# Side-chain swaps in a minibinder against 3-isopropylmalate dehydratase

The target was a bacterial 3-isopropylmalate dehydratase.

Target sequence: MNEYHKLCVRTMSRIISTDDIIPGRYKHMYTDTDELAKHVFENIFPGLADTFAPGDVICSTDTFGIGSSREQAVSSLISAGIHTVIAPRFGRIFFRNAWNLGLVAIEIARLPITEGDQISIDLDSGELRGDFGLTRFAPPPNRMLEMVKQGGLLAMISRQLASQSSLNEGGTPQ

Starting binder sequence: MDDLDELFEFLREYGLLDDDFAKDLARRVAKLLGAEEAPELMEAVEKAKDPEEKFRVILEFVRRYRERRRQ

Backbone model:
């Protein structure tokens, strides 16, 4: 199921550009994910990425991911442990890259939340719950959810290149 | 119908195909294909005129690689 519980909110209250997420000097690091994670938000929020824990979710009050088409803005967030971002608006290309790389990007106009609040998200029903109650959002199409569940388009393709035998044999042992 | 064909049609229908994504996908696929096929893929992607053609090229290399590994 596409249901996430006890996600810890990390708030941002400004427009966040792709350069703010990961400086442009790292544009050559397409697959070096551990190194990218070291530099997430390093110019605008030094030290912040070191505090991210599993289950943290970024909640922005303003546009997130505006600027250039750099996929490293998405892959660096994933590498730093962030798998979900909530914002009222996303940069168009960032939004596409997010879903294609397996980062859940949810558009919600306003949430009454504070740093450290806990929320839960049901992607199938388009429901987000916290101490404030329930907020609804447009559920992503099922194919988009399946793509994210498999780690994004790149992960899906990589899996198909690496693994052929189990899909082509009759009667797979369980 | 091929699962890659269904994925391609979904991406096209929802406007998720763009030039930068296609180039990034090509680079990752090239890394997985290895030194023998990577230059051929990257040349074919560079010659493709739009994101849809780039994606089709990438899928053809993935299919070819899958077929060769089955043997």
């Amino acid at each position: 199921m596409n249901e996430y519980h006890k996600l810890c909110v990390r708030t941002m209250s400004r427009i966040i550009s792709t350069d703010d997420i990961i400086p442009g000097r790292y544009k050559h690091m397409y697959t070096d994910t551990d190194e990218l994670a070291k530099h997430v938000f390093e110019n605008i929020f030094p030290g912040l990425a070191d505090t991210f824990a599993p289950g943290d979710v970024i909640c922005s009050t303003d546009t997130f991911g505006i600027g250039s088409s750099r996929e490293q803005a998405v892959s660096s967030l994933i590498s730093a442990g962030i798998h979900t971002v909530i914002a009222p608006r996303f940069g168009r290309i960032f939004f596409r890259n997010a879903w294609n790389l397996g980062l859940v990007a949810i558009e919600i106009a306003r949430l009454p939340i504070t740093e450290g609040d806990q929320i839960s998200i049901d992607l199938d029903s388009g429901e987000l719950r916290g101490d404030f109650g329930l907020t609804r959002f447009a559920p992503p199409p099922n194919r988009m959810l399946e793509m994210v569940k498999q780690g994004g388009l790149l992960a899906m393709i990589s899996r198909q290149l690496a693994s052929q035998s189990s899909l082509n044999e009759g009667g797979t042992p369980q | 119908m091929d699962d890659l064909d269904e994925l391609f049609e979904f991406l096209r229908e929802y406007g998720l195909l763009d030039d930068d994504f296609a180039k990034d996908l090509a680079r990752r696929v090239a890394k997985l294909l290895g030194a023998e096929e990577a230059p051929e893929l990257m040349e074919a992607v560079e010659k493709a005129k739009d994101p849809e053609e780039k994606f089709r090229v990438i899928l053809e290399f993935v299919r070819r690689y899958r077929e060769r590994r089955r043997q």

All structures and outcomes here came from a computer model and remain predictions that no measurement has confirmed.

## 1. Position 24

The first variant swapped D to K at position 24, in the binder's second helix, and was predicted to be neutral. D24 had rested against the target's E71, bringing like charges together, whereas lysine formed a salt bridge with it. Elsewhere, the binder gained contacts with the target's M144 and S158 but lost a hydrogen bond to Q160. The better charge pairing brought no net benefit, so the starting design remained the template for the next swap.

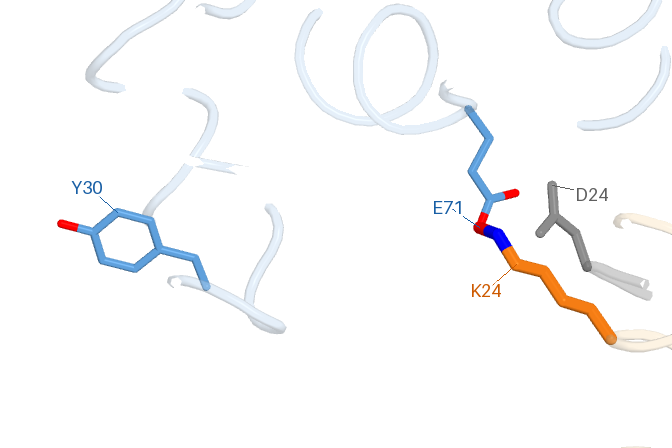
D to K at position 24 beside the target's Y30 and E71, with the old side chain gray, the new one orange and target residues blue. The close-ups each come from a single predicted structure, whose polar contacts are dashed; the text goes by what most predictions agree on, which may be fewer bonds.

## 2. Position 21

Changing F to H at position 21, also in the second helix, gave what was expected to be a weaker binder. F21 had packed against the target's N100 and L153. The variant could not be placed reliably on the target, leaving histidine's contacts unknown, but a smaller, more polar ring may have been a poor partner for leucine. The template kept F21.

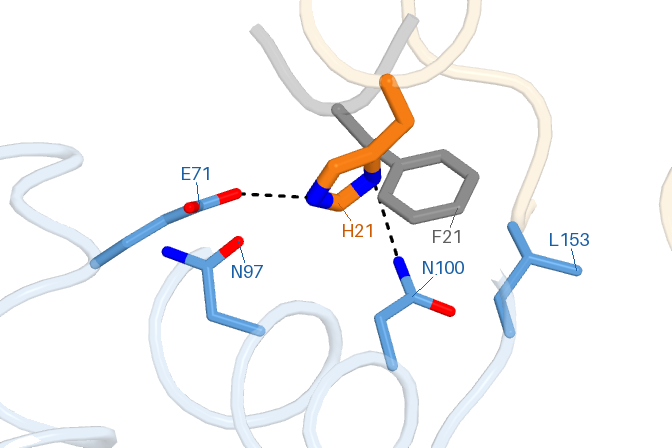
H in place of F at position 21, with the target's E71, N97, N100 and L153.

## 3. Positions 11, 33 and 63

This variant combined L to Y at position 11 in the first helix, L to M at position 33 in the second, and R to K at position 63 in the fourth. It was expected to be a much stronger binder.

L11 had packed on the target's L153. Tyrosine kept that contact and also reached N100, packing on it and forming a hydrogen bond that leucine could not offer. M33 met the target's L161, where L33 had had no steady partner, while neither residue at position 63 engaged the target consistently. The binder also shifted, gaining contacts with the target's P141 and R143 and giving up some with L153 and L154. No single swap could be credited, and all three entered the new template.

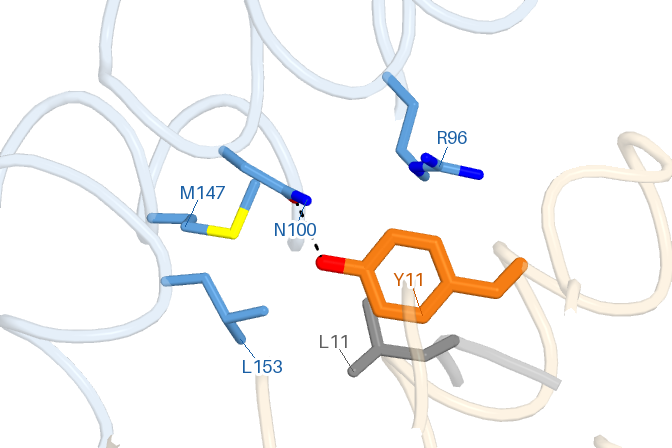
L to Y at position 11, shown with the target's R96, N100, M147 and L153.

## 4. Position 42

In the binder's third helix, M to L at position 42 was predicted to be harmless. Neither side chain made lasting contact with the target, which probably explained why a similar hydrophobic residue served equally well. The binder's D3 picked up a contact with the target's M156, but the swap was not carried forward.

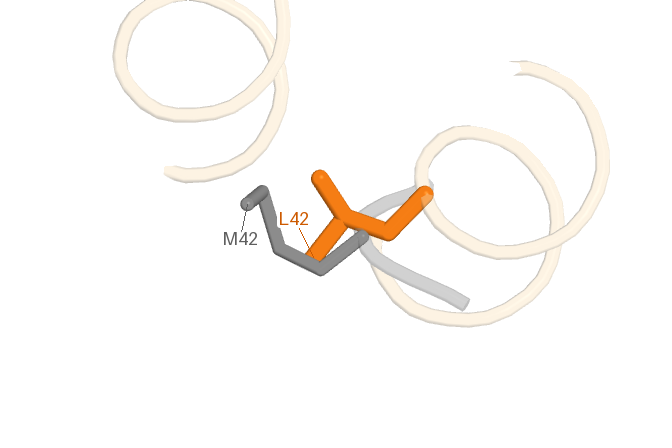
M to L at position 42, with no target residue near enough to be drawn.

## 5. Position 16

The next swap, L to Y at position 16 in the loop after the binder's first helix, was predicted to be highly deleterious. L16 had nestled against the target's R92, F95 and R96, with a backbone hydrogen bond to R96. Tyrosine preserved that bond and the packing on both arginines but lost F95. A long, flat ring may have fitted this hydrophobic spot less snugly than branched leucine did. L16 stayed.

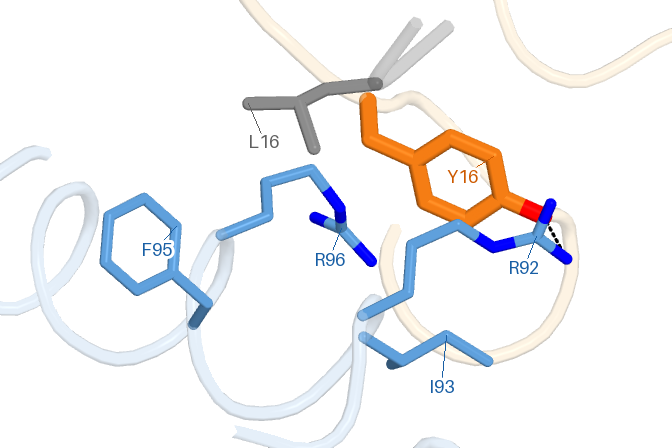
Y replacing L at position 16, alongside the target's R92, I93, F95 and R96.

## 6. Positions 4, 6 and 11

Three swaps were made in the binder's first helix: L to E at position 4, E to Q at position 6 and Y to W at position 11. The result was expected to be a far weaker binder.

E4 lost the packing that L4 had made on the target's Q160. Uncharged Q6 could not keep E6's salt bridge to the target's R143 and only grazed that region. W11 still lay on the target's L153 but neither packed on nor hydrogen-bonded to N100. Although the binder gained contacts with the target's W99 and I157, it also lost packing on M156 and the loop's backbone bond to R96. Any of the swaps could have contributed, and none was kept.

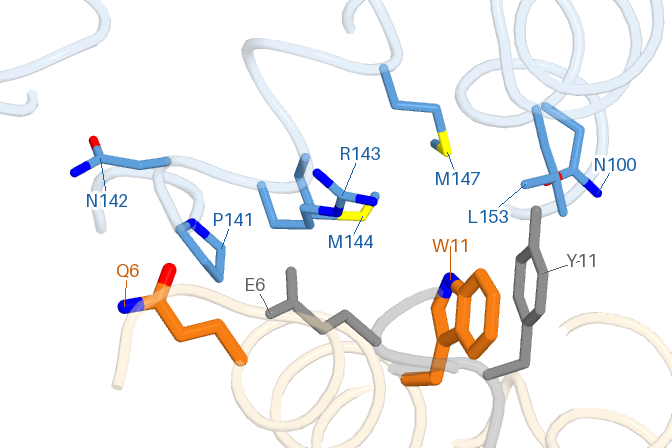
Y to W at position 11 and E to Q at position 6, with target residues including N100, R143 and L153.

## 7. Position 28

Swapping R to Y at position 28, in the binder's second helix, was predicted to be very harmful. R28 had formed a salt bridge with the target's E71 while packing on L154, and tyrosine retained only the packing. Other binder residues lost contacts with the target's R143 and L153, along with the backbone bond to R96. The cost may therefore have reflected a wider disturbance of the fit more than the missing charge itself. The template was unchanged.

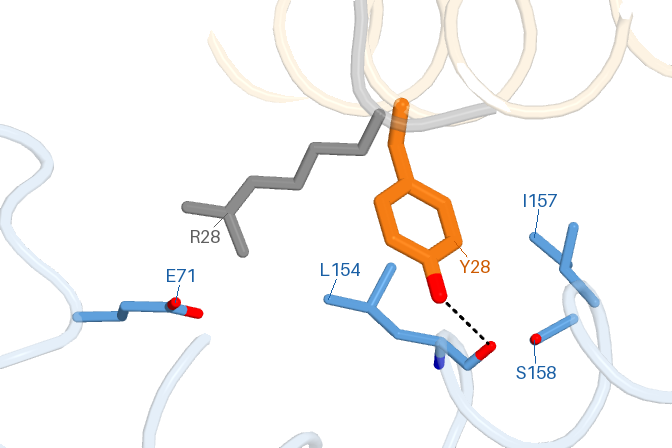
R to Y at position 28 near the target's E71, L154, I157 and S158.

## 8. Position 7

A variant with L to V at position 7, in the first helix, was expected to be a much stronger binder. L7 had touched the target's R143, M144, M147 and M156, while the shorter valine packed only on M144 and M147.

The gains appeared nearby. The binder's Y11 left the target's L153, packed on R96 and hydrogen-bonded to its backbone, and the binder's D3 reached the target's M156. A smaller hydrophobic side chain plausibly let the helix settle better against the methionines, improving its neighbors' contacts. This variant became the template.

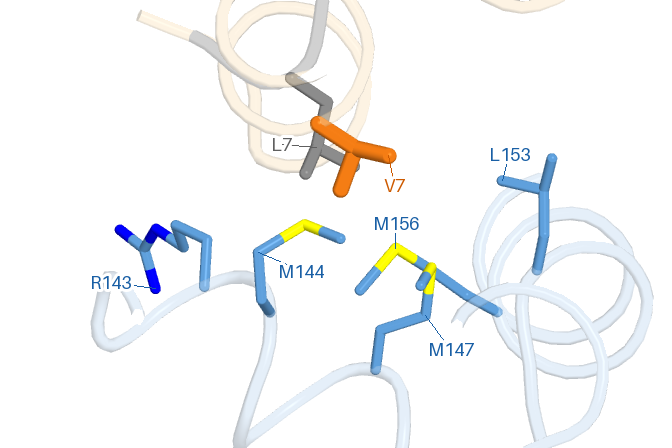
V in place of L at position 7, with the target's R143, M144, M147, L153 and M156.

## 9. Position 28

On the V7 template, R to W at position 28 was predicted to be neutral. Tryptophan gave up the salt bridge to the target's E71 but spread across L154, I157 and S158. The binder's Y11 regained the target's L153 while losing its packing on N100 and its bond to the R96 backbone.

The salt bridge thus seemed dispensable here, perhaps because broader packing made up for it. That could explain why tryptophan fared better than tyrosine had, though the templates also differed. R28 was retained.

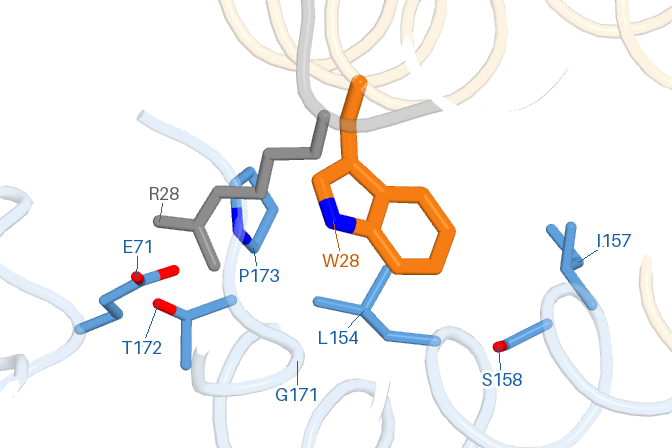
R to W at position 28, with target residues including E71, L154, I157 and S158.

## 10. Position 11

Changing Y to I at position 11 was predicted to be strongly deleterious. Y11 had packed on the target's R96, N100 and M144, with hydrogen bonds to N100 and the R96 backbone. Isoleucine, short and nonpolar, reached only the target's L153. The binder shifted, and its D3 lost a salt bridge to the target's R143.

Because this swap was made alone, it showed how much the template depended on Y11, most likely for both the ring's reach and its hydroxyl. Tyrosine stayed.

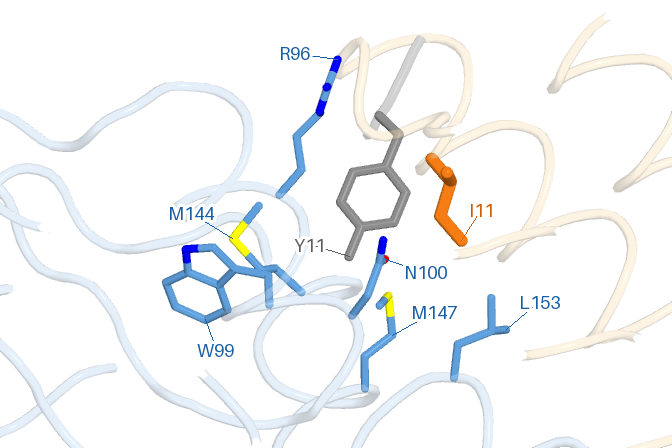
Y to I at position 11 among the target's R96, W99, N100, M144, M147 and L153.

## 11. Positions 11, 32 and 70

Here Y to I at position 11 was joined by L to W at position 32 in the second helix and R to T at position 70 in the fourth. The variant was expected to be a much weaker binder.

No dependable placement emerged, so its contacts could not be read. In the template, L32 had packed on the target's L154, S158 and L161, and R70 had made no steady contact. Losing Y11 had already been very costly alone, so this result said little about the other swaps. All three were dropped.

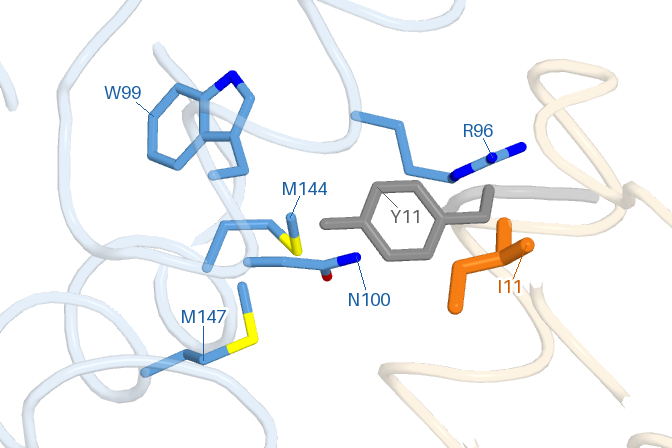
Y to I at position 11, with the variant overlaid on the template's pose near the target's R96, W99, N100, M144 and M147.

## 12. Positions 28, 33 and 62

Together, R to W at position 28, M to L at position 33 and V to F at position 62 were predicted to be harmful. W28 lost the salt bridge to the target's E71 and this time packed only on L154. L33 fell short of the target's L161, which M33 had reached. In the fourth helix, F62 kept valine's contact with the target's L161 and added I157 and Q160.

Despite that extra packing, the binder's Y11 and L16 both lost hydrogen bonds involving the target's R96. Since W28 alone had been tolerated, the other swaps or the combination were probably responsible. The template stood.

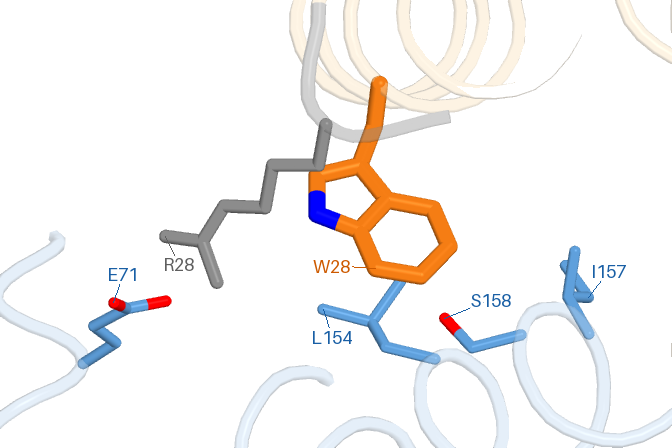
W replacing R at position 28, beside the target's E71, L154, I157 and S158.

## 13. Position 21

With F to Y at position 21, the design was expected to be a far weaker binder. F21 had packed on the target's R96, N100 and L153. Tyrosine stayed on R96 and hydrogen-bonded to N100, but lost its packing on N100 and L153. The binder's L25 also left the target's L153, and its Y11 lost the bond to the R96 backbone.

The new hydrogen bond apparently could not pay for the disrupted packing. Taken with the histidine variant, this suggested a preference for a wholly nonpolar ring, and F21 was kept.

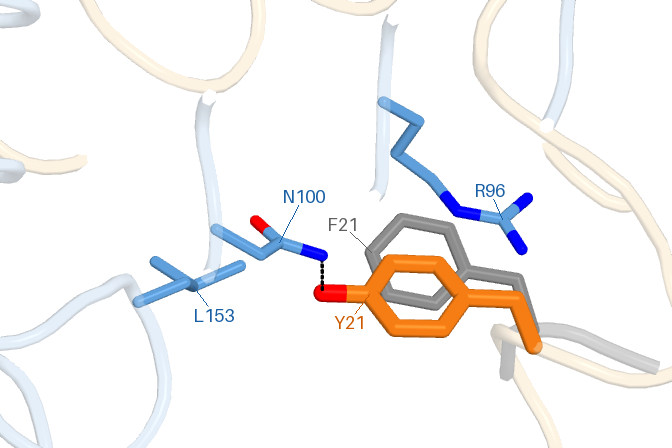
F to Y at position 21, with the target's R96, N100 and L153.

## 14. Position 14

At the end of the binder's first helix, Y to R at position 14 was predicted to be beneficial. Y14 had only brushed the target's R92, whereas arginine packed on F95. Its long, flexible side chain and flat, charged tip can both lie favorably against an aromatic ring, which may have accounted for the gain.

Elsewhere, the binder's F10 gained the target's W99, its L4 replaced D3 against the target's M156, and its R66 hydrogen-bonded to the backbone of the target's Q160. The template took on R14.

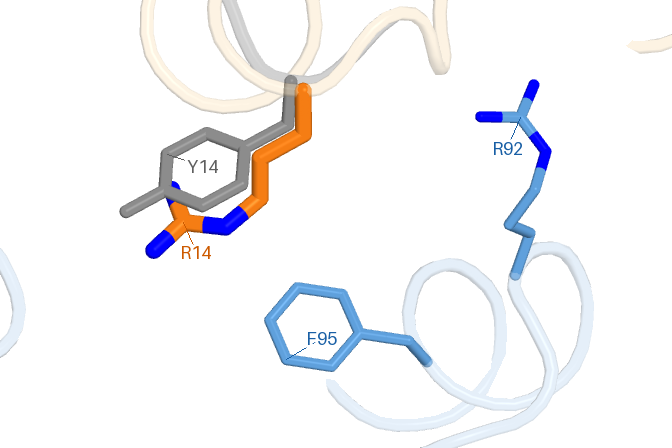
Y to R at position 14 next to the target's R92 and F95.

## 15. Position 28

Swapping R to K at position 28 was predicted to be neutral. Lysine, also long and positively charged, reproduced both the salt bridge to the target's E71 and the packing on L154. The binder's R14 gained a salt bridge to the target's E107 without a clear overall benefit, so the template kept R28.

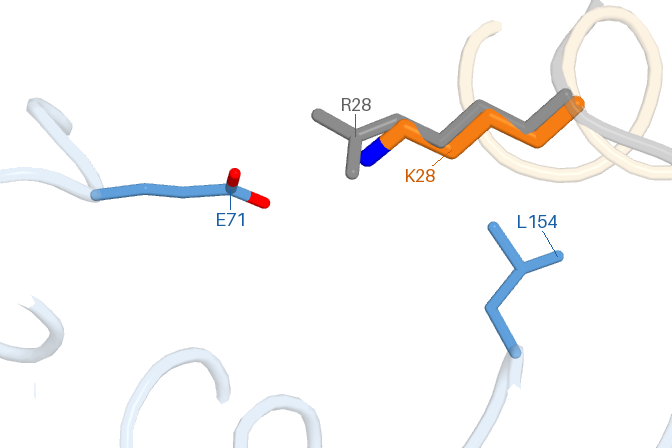
R to K at position 28, with the target's E71 and L154.

## The resulting design

The best design was variant 14, which was expected to be a much stronger binder than the start and had a confidently modelled interface. It carried L to V at position 7, L to Y at position 11, Y to R at position 14, L to M at position 33 and R to K at position 63.

Final binder sequence: MDDLDEVFEFYRERGLLDDDFAKDLARRVAKLMGAEEAPELMEAVEKAKDPEEKFRVILEFVKRYRERRRQ

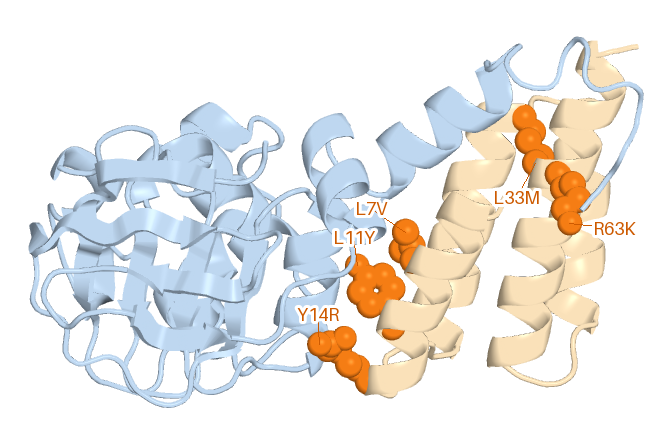
The whole final complex, with the target pale blue, the binder pale orange and side chains that differ from the start as orange spheres.

## What the predictions favored

The interface rested largely on the binder's first helix, the following loop and F21. The predictions favored a small hydrophobic residue at position 7 against the target's M144 and M147, and tyrosine at position 11 to hydrogen-bond with the target's N100 and R96 backbone. They preferred arginine at position 14 and leucine at position 16, both on the target's F95, and phenylalanine at position 21 against the target's R96, N100 and L153.

Other contacts were present but not tested singly. The binder's F10 packed on the target's F95, W99, P141 and M144. Its acidic D3 and E6 paired with the target's R143, and its D18 with R96. Its L32, M33, V62 and Y65 gathered around the target's L161.

Position 28 accepted arginine, lysine or tryptophan on the target's L154, and better charge pairing with the target's E71 at position 24 gave no predicted advantage. The swaps to avoid were isoleucine at position 11, histidine or tyrosine at position 21, and tyrosine at position 16 or 28. Overall, the predictions favored side chains that fitted while preserving their neighbors' contacts, and extra bulk or a new polar bond was no guarantee of improvement.